# Minibinder edits against a Haladaptatus ABM domain-containing protein

The target is an ABM domain-containing protein from Haladaptatus.

Target sequence: MSEVVLVRQQLRPRKTEKLREWCAELEAREDEVMETLDNERVFTEARFLRSSEDGDFLFTFMEADDIEATKEAVEASEFDIDDDHAEVMDDVLVSGSTELLTPLDYFSNSARM

Starting binder sequence: MSEAERERIARRRRILERMIRNLERELEEAKKNGADPRLILYLEFQIAWLKGLLKRVIEEEQQ

Modelled complex:
Amino acid sequence: MSEVVLVRQQLRPRKTEKLREWCAELEAREDEVMETLDNERVFTEARFLRSSEDGDFLFTFMEADDIEATKEAVEASEFDIDDDHAEVMDDVLVSGSTELLTPLDYFSNSARM
Amino acid sequence: MSEAERERIARRRRILERMIRNLERELEEAKKNGADPRLILYLEFQIAWLKGLLKRVIEEEQQ
Repeated sequence: MSEVVLVRQQLRPRKTEKLREWCAELEAREDEVMETLDNERVFTEARFLRSSEDGDFLFTFMEADDIEATKEAVEASEFDIDDDHAEVMDDVLVSGSTELLTPLDYFSNSARM
Repeated sequence: MSEAERERIARRRRILERMIRNLERELEEAKKNGADPRLILYLEFQIAWLKGLLKRVIEEEQQ
């Protein structure tokens, strides 16, 4: 049974366009992204931006096979795109702002394959 | 390895170490406050992922 999470993180002031540009870069490098998701055993990762009077927020949905079992496997990762990703996220996100949204239900129709 | 490349690797190492320290602090607070187990798993996964990147950077510095 897969594990799903939805987290919300706060963006630093004036960093939203950098995040948009990076997410567009990730889409342009989809093959590299898919290799990293395979290594991490992540089935789905999706990012959403919410703009509001209180600031901008990044919502990330992640569906993974077994987070506990994959921790050691991700330690051996050698993807340059992951280095770039970590640096971008360090620059655009407010540290300590991660909040989990409460999951209510989740359905994934395997007929989509 | 060039001096510019050594400086880039050193900067990347410092960023990763800071990110890990910040997430470990966030994880400890979450555990202390009895946070949802799914948040704990997410933070632990992020830390593991960053530790993998850090290991590679340290190995590059030693070359």

All structures and effects on binding described here come from calculation rather than experiment.

## Step 1: p.Arg18Met and p.Glu26Met

With p.Arg18Met and p.Glu26Met, the binder underperforms badly in silico against the starting design, which remains the baseline. Both positions lie in the binder's first helix. Arg18 forms a salt bridge with target Asp90, while Glu26 rests against target Gly96 and hydrogen-bonds to Thr98, including its backbone. Methionine is uncharged and a poor hydrogen-bond partner, so it probably replaces neither interaction. The variant has no reliably modelled binding mode, and the blame cannot be divided.

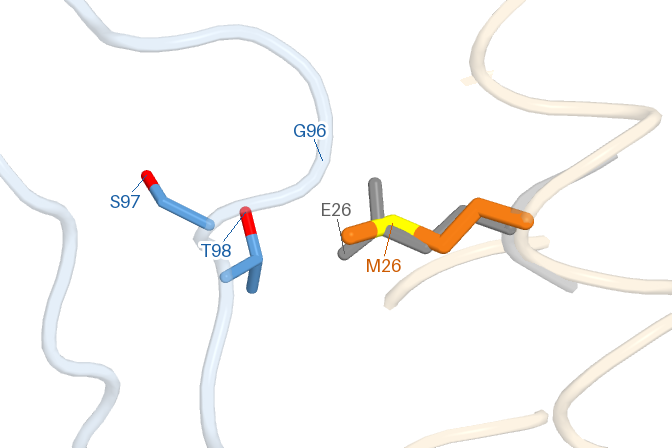
The p.Glu26Met site beside target Gly96, Ser97 and Thr98, with the old side chain in gray, the new one in orange and target residues in blue. Each close-up shows one of several predicted models, with close polar atoms joined by dashes; some don't hold up in repeat predictions, and the text doesn't count them.

## Step 2: p.Glu26Gln and p.Leu53Tyr

The calculation strongly disfavors p.Glu26Gln with p.Leu53Tyr, and neither is kept. Glutamine preserves the length of Glu26 but trades its charged carboxylate for a weaker acceptor. Leu53, in the second helix, lies against target Asp82 and Asp83, where tyrosine would need more room. Either could matter, but the placement is too uncertain to show new contacts.

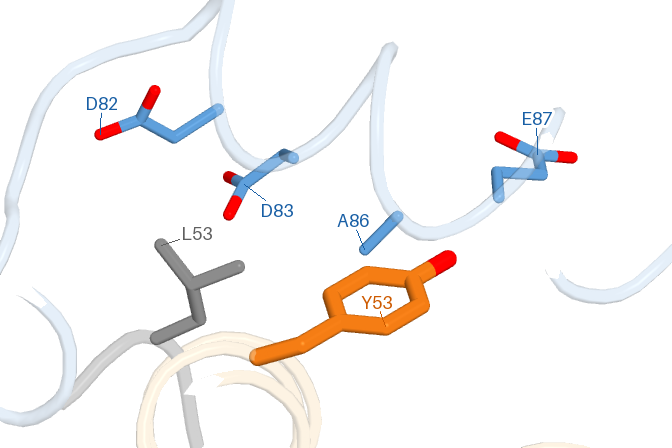
The p.Leu53Tyr site with target Asp82, Asp83, Ala86 and Glu87.

## Step 3: p.Glu26Gln, p.Leu53Trp and p.Arg56Lys

Combining p.Glu26Gln, p.Leu53Trp and p.Arg56Lys is predicted to be very harmful, so the baseline stands. Arg56, in the second helix, touches target Glu78 and pairs with Asp80 and Asp83. Lysine retains its charge, which makes the lost carboxylate at 26 and the bulk at 53 likelier suspects. Again, no dependable complex emerges.

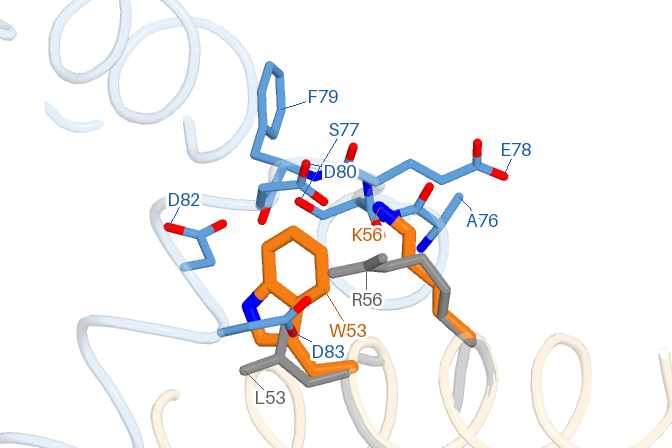
The p.Arg56Lys and p.Leu53Trp sites near target Glu78, Asp80, Asp82 and Asp83, with the variant laid onto the earlier design's pose.

## Step 4: p.Leu41Trp and p.Trp49Tyr

The second-helix pair p.Leu41Trp and p.Trp49Tyr scores about level with the baseline and is not adopted. Leu41 only grazes the target, whereas tryptophan reaches target Glu3, Val5, Met62, Ala64 and Ile67. Tyr49, like Trp49, hydrogen-bonds to target Asp82, but exchanges contact with His85 and Ala86 for Glu40 and Val74. Binder Glu26 also shifts its hydrogen bonding from target Thr98 to the Gly96 backbone. Gains and losses may cancel.

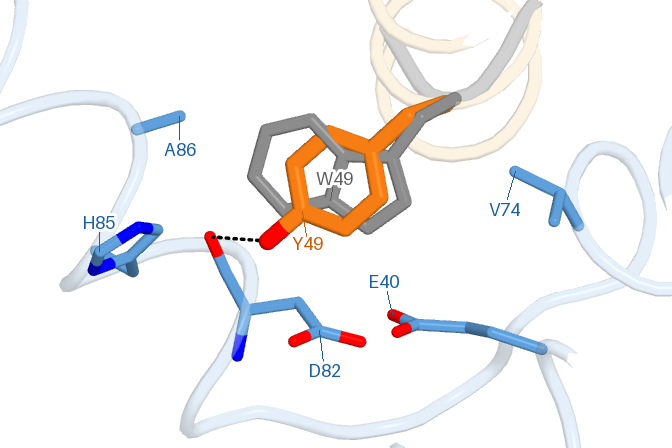
The p.Trp49Tyr site among target Glu40, Val74, Asp82, His85 and Ala86.

## Step 5: p.Ile40Val, p.Tyr42Trp and p.Phe45Tyr

A variant carrying p.Ile40Val, p.Tyr42Trp and p.Phe45Tyr outperforms the baseline in silico and replaces it. All three sit in the second helix, though position 40 makes no lasting target contact with either side chain. Trp42 still covers target Val5, Val7 and Thr98, but leaves Met62. Tyr45 keeps target Met62 and Val74 while moving from Glu40 and Ile67 to Thr70 and Lys71, and binder Leu41 settles against Ile67. The larger aromatics may fit this partly hydrophobic surface better, but no edit is tested alone.

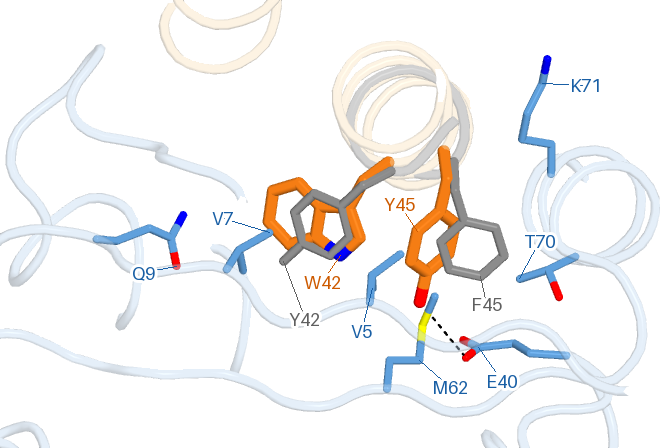
The p.Phe45Tyr and p.Tyr42Trp sites with target Val5, Val7, Met62, Thr70 and Lys71.

## Step 6: p.Met19Leu and p.Leu39Asn

After p.Met19Leu and p.Leu39Asn, the design is expected to be a weaker binder, and both edits are dropped. Leu19, in the first helix, keeps methionine's contacts with target Ala86 and Asp90. Asn39, in the second, still touches target Leu100 and adds a hydrogen bond to the Leu101 backbone. However, binder Asp36 and Arg38 leave Leu100 as Trp42 and Leu43 move onto it, and Glu26 loses its bond to the Thr98 backbone. A polar residue beside Leu100 may unsettle this region.

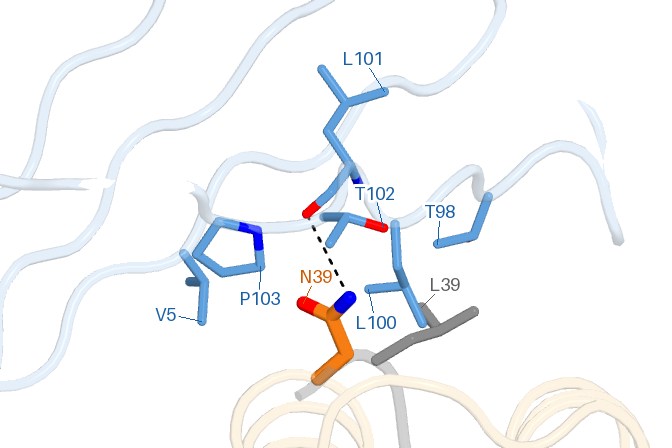
The p.Leu39Asn site near target Thr98, Leu100, Leu101 and Pro103.

## Step 7: p.Glu26Asp and p.Glu44Met

The design with p.Glu26Asp and p.Glu44Met is far inferior by the score and is set aside. Aspartate keeps the charge but is shorter, and it only brushes target Gly96, with no hydrogen bonds to Thr98. Met44, in the second helix, removes a like-charge approach to target Glu68 but also the salt bridge with Lys71. Binder Trp49 loses its bond to target Asp82 too. Reach appears to matter at 26, although position 44 may contribute.

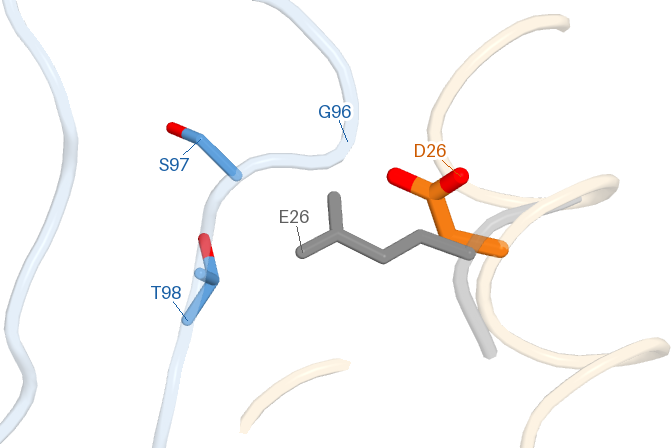
The p.Glu26Asp site beside target Gly96, Ser97 and Thr98.

## Step 8: p.Trp49Ile

On its own, p.Trp49Ile is predicted to be harmful, so tryptophan stays. Its ring spans target Val74, Asp82, His85 and Ala86 and hydrogen-bonds to Asp82, whereas isoleucine retains only Val74. Given that tyrosine is tolerated in step 4, this site seems to suit an aromatic that can donate a hydrogen bond.

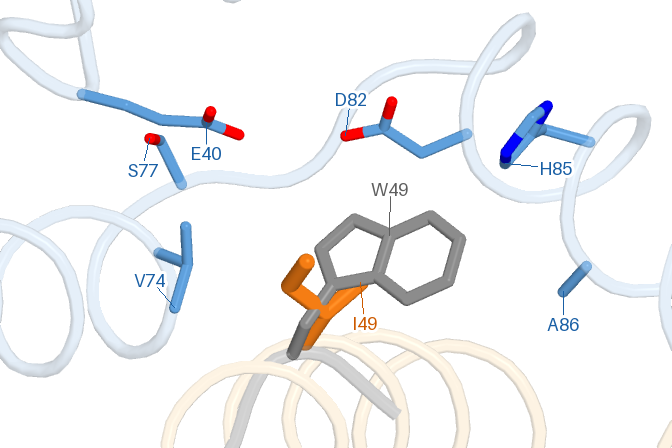
The p.Trp49Ile site with target Val74, Asp82, His85 and Ala86.

## Step 9: p.Glu3Pro

The calculation is indifferent to p.Glu3Pro, and the baseline is unchanged. Neither residue keeps contact with the target. Position 3 is at the start of the binder's first helix, where proline is generally easy to accommodate.

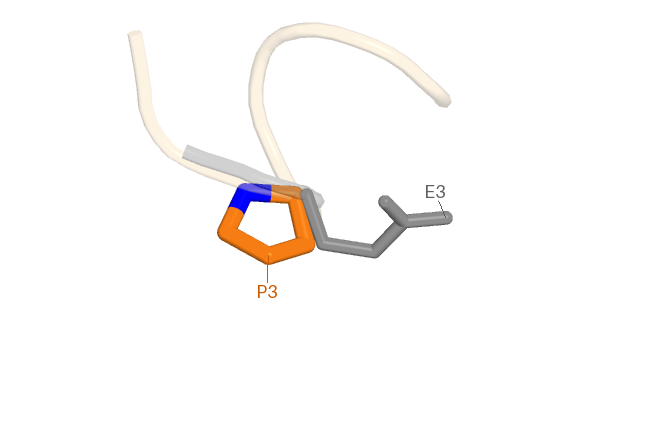
The p.Glu3Pro site, with no target residue near enough to draw.

## Step 10: p.Arg56Lys

Tested alone, p.Arg56Lys is predicted to be harmless, though it is not carried forward. Lysine preserves the contact with target Glu78 and the salt bridges to Asp80 and Asp83. Either long cation apparently serves this acidic patch, which points to the other edits as the problem in step 3.

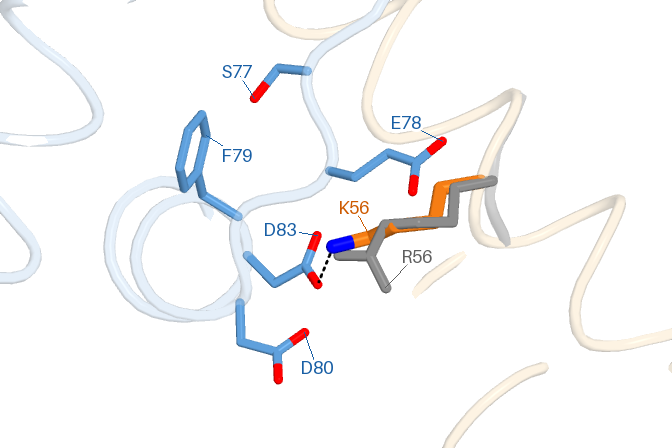
The p.Arg56Lys site facing target Glu78, Asp80 and Asp83.

## Step 11: p.Arg11Tyr

The edit p.Arg11Tyr makes little difference in silico and is not kept. Arg11, in the first helix, forms a salt bridge with target Glu87, while tyrosine has no persistent partner. Binder Ile15 also loses touch with Glu87. These contacts appear dispensable, perhaps because binder Arg12 also pairs with that glutamate.

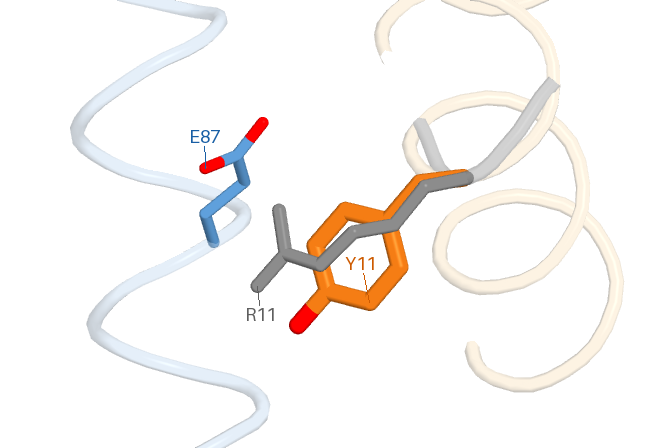
The p.Arg11Tyr site near target Glu87.

## Step 12: p.Glu26Ile

By itself, p.Glu26Ile is heavily disfavored by the calculation, and glutamate is retained. Isoleucine cannot hydrogen-bond through its side chain and only skims target Thr98. Farther away, binder Arg38 leaves target Leu100, and Trp49 leaves His85 while gaining a bond to Glu40. This isolates position 26. Together with the methionine, glutamine and aspartate variants, it suggests that the target loop needs both the carboxylate and the length of glutamate.

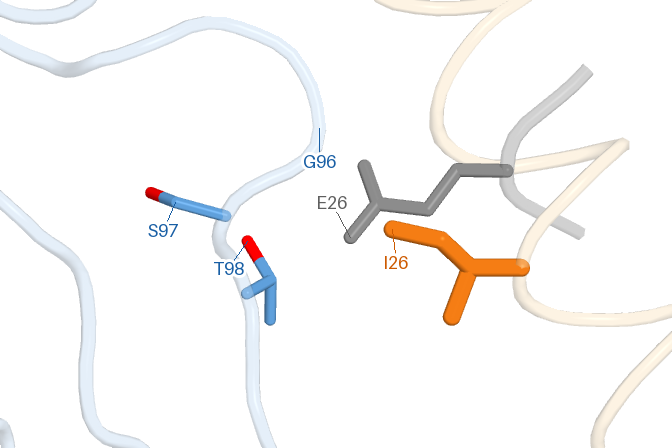
The p.Glu26Ile site beside target Gly96, Ser97 and Thr98.

## Step 13: p.Arg18Lys, p.Leu50Met and p.Arg56Gln

Together, p.Arg18Lys, p.Leu50Met and p.Arg56Gln underperform in silico, leaving the baseline in place. Lys18 maintains the salt bridge to target Asp90. Met50, in the second helix, presses more closely on target Ala86 than leucine does, while binder Trp49 loses that contact. Gln56 still touches target Glu78 but forfeits the salt bridges to Asp80 and Asp83. Since lysine is tolerated at 56, the missing charge is a plausible cause.

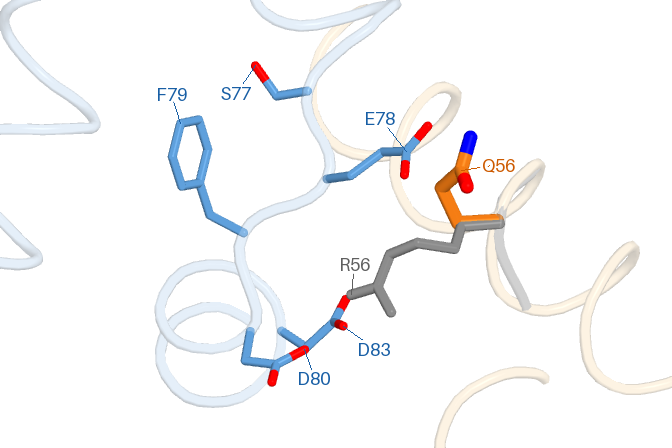
The p.Arg56Gln site facing target Glu78, Asp80 and Asp83.

## Step 14: p.Asp36His and p.Arg38Leu

With p.Asp36His and p.Arg38Leu, the design is expected to be a stronger binder and becomes the baseline. In the loop between the helices, His36 touches target Leu100 and Pro103, where aspartate reaches only Leu100. Leu38, early in the second helix, keeps arginine's contact with Leu100, though not with Pro103 in this model. Less charged side chains probably suit this nonpolar patch, but the credit cannot be split.

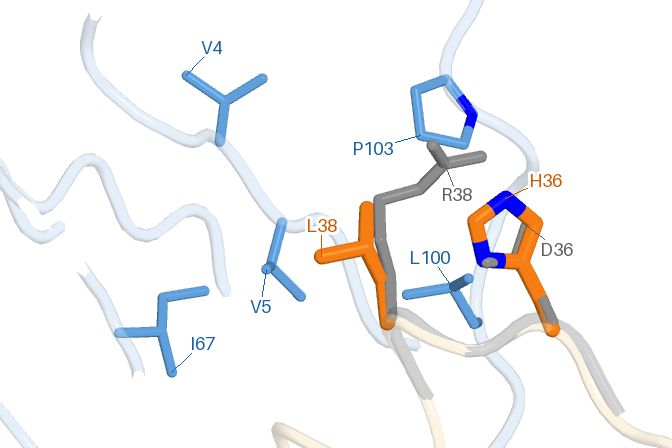
The p.Arg38Leu and p.Asp36His sites with target Val5, Leu100 and Pro103.

## Step 15: p.Arg11Tyr

On the updated baseline, p.Arg11Tyr is again neutral by the score and is left out. The salt bridge to target Glu87 disappears with nothing in its place, supporting the view that position 11 is peripheral.

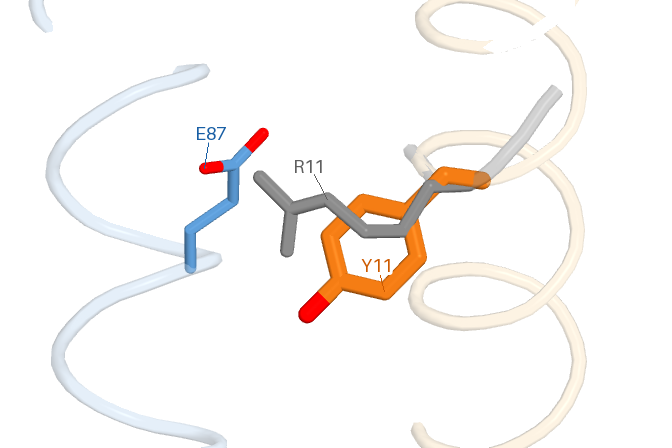
The p.Arg11Tyr site with target Glu87.

## Step 16: p.Arg11Gln, p.Arg12Ile and p.Arg18Lys

The first-helix edits p.Arg11Gln, p.Arg12Ile and p.Arg18Lys are jointly predicted to be harmless, and the baseline stays. Gln11 hardly reaches target Glu87. Ile12 touches target Asp83 and Glu87 but gives up arginine's salt bridges to them and to Asp84, while Lys18 still pairs with Asp90. Binder Asn22 loses its hydrogen bond to target Ser95. Meanwhile, binder Arg8 picks up salt bridges to Asp84 and Glu87, which may compensate for the lost charges.

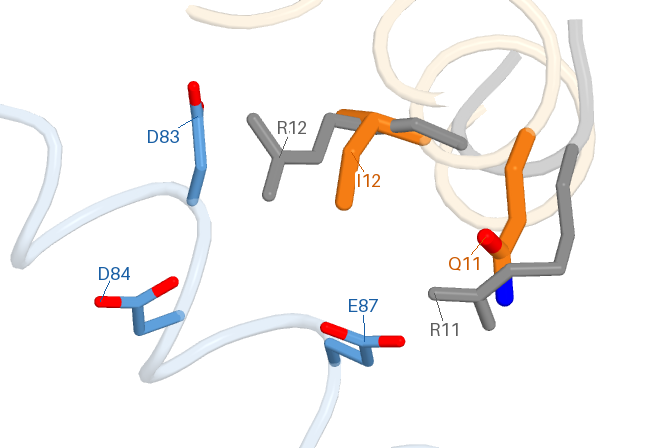
The p.Arg12Ile and p.Arg11Gln sites opposite target Asp83, Asp84 and Glu87.

## Step 17: p.Leu16Phe

The calculation favors p.Leu16Phe, which joins the baseline. Leu16, in the first helix, only just reaches target Ala86. Phenylalanine lies against both Ala86 and Asp83, and binder Arg12 gains closer contact with target Glu87. The larger ring likely fills spare room beside the target helix.

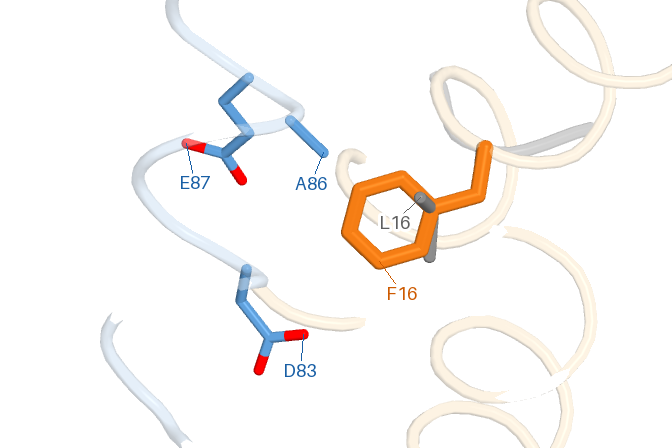
The p.Leu16Phe site against target Asp83, Ala86 and Glu87.

## Step 18: p.Ile15Tyr, p.Leu38Met and p.Leu53Glu

The combination of p.Ile15Tyr, p.Leu38Met and p.Leu53Glu is markedly inferior by the score and is discarded. Position 15, in the first helix, moves from target Asp90 to Glu87. Met38 touches target Val5 and Leu100, whereas the current Leu38 touches Leu100 and Pro103. Glu53 places a negative charge beside target Asp82 and Asp83, and binder Arg56 and Asn22 lose hydrogen bonds to the target's Phe79 backbone and Ser95, respectively. Repulsion at 53 is the most obvious explanation, though it is not isolated.

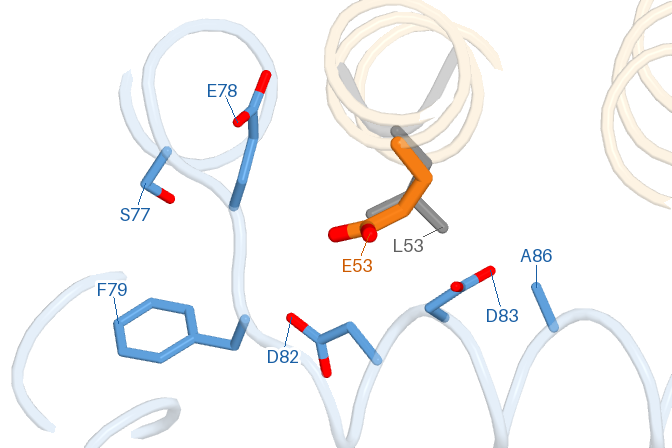
The p.Leu53Glu site near target Phe79, Asp82 and Asp83.

## Step 19: p.Leu23Thr, p.His36Asp and p.Trp42Tyr

A design with p.Leu23Thr, p.His36Asp and p.Trp42Tyr roughly matches the baseline in silico and is not adopted. Position 23, in the first helix, has no stable target contact either way. Asp36 keeps target Leu100 but loses Pro103. Tyr42 covers target Val5, Val7 and Met62, as tryptophan now does, and adds Thr98. These reversions hint that His36 and Trp42 are not essential to the earlier gains, although the three edits could offset one another.

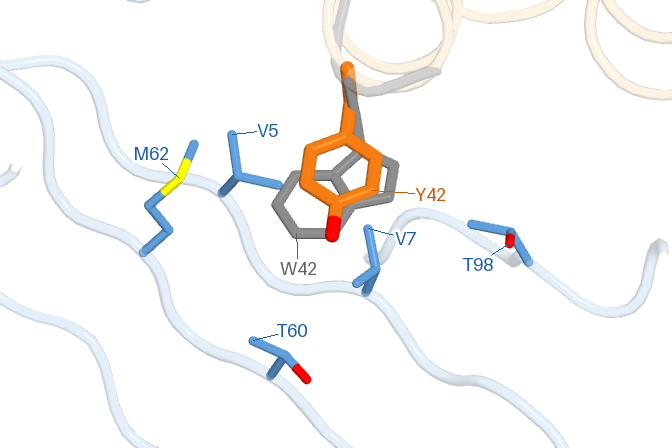
The p.Trp42Tyr site over target Val5, Val7, Met62 and Thr98.

## Final design

The best design is the baseline from step 17, carrying p.Leu16Phe, p.Asp36His, p.Arg38Leu, p.Ile40Val, p.Tyr42Trp and p.Phe45Tyr. It is far superior to the start by the score, and its interface is modelled with confidence.

Final binder sequence: MSEAERERIARRRRIFERMIRNLERELEEAKKNGAHPLLVLWLEYQIAWLKGLLKRVIEEEQQ

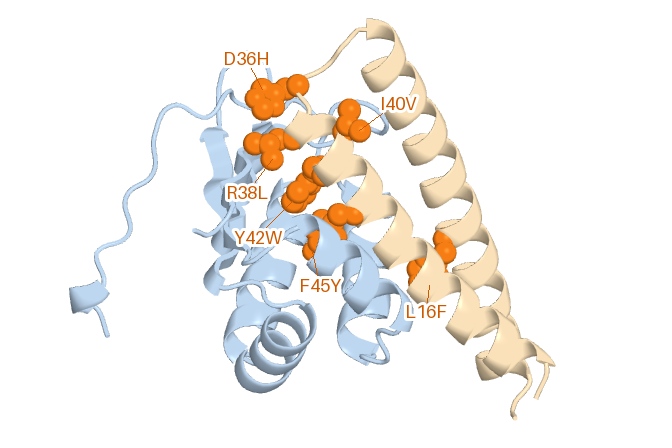
The whole final complex, with the target in pale blue, the binder in pale orange and side chains that differ from the start as orange spheres.

## What the predictions favor against this target

The clearest preference is for glutamate at binder position 26, hydrogen-bonding to the target loop around Gly96 and Thr98. Every variant that replaces it fares far worse in silico.

The predictions also favor aromatics along the interface: phenylalanine at 16 against target Asp83 and Ala86, tryptophan or tyrosine at 42 over Val5, Val7 and Met62, and tyrosine at 45 between Met62, Lys71 and Val74. Position 49 suits an aromatic that donates a hydrogen bond to target Asp82. Leucines at 38 and 39 suit the patch around target Leu100.

The target's acidic residues call for arginine or lysine at binder 56, facing Asp80 and Asp83, and probably at 18, facing Asp90. Positions 11 and 12 seem more forgiving, provided a nearby cation can serve target Asp84 and Glu87.

The calculations argue against replacing Glu26 or putting a small aliphatic residue at 49. On evidence from combined edits only, they also discourage a polar residue at 39, a neutral one at 56, and an acidic or bulky aromatic one at 53.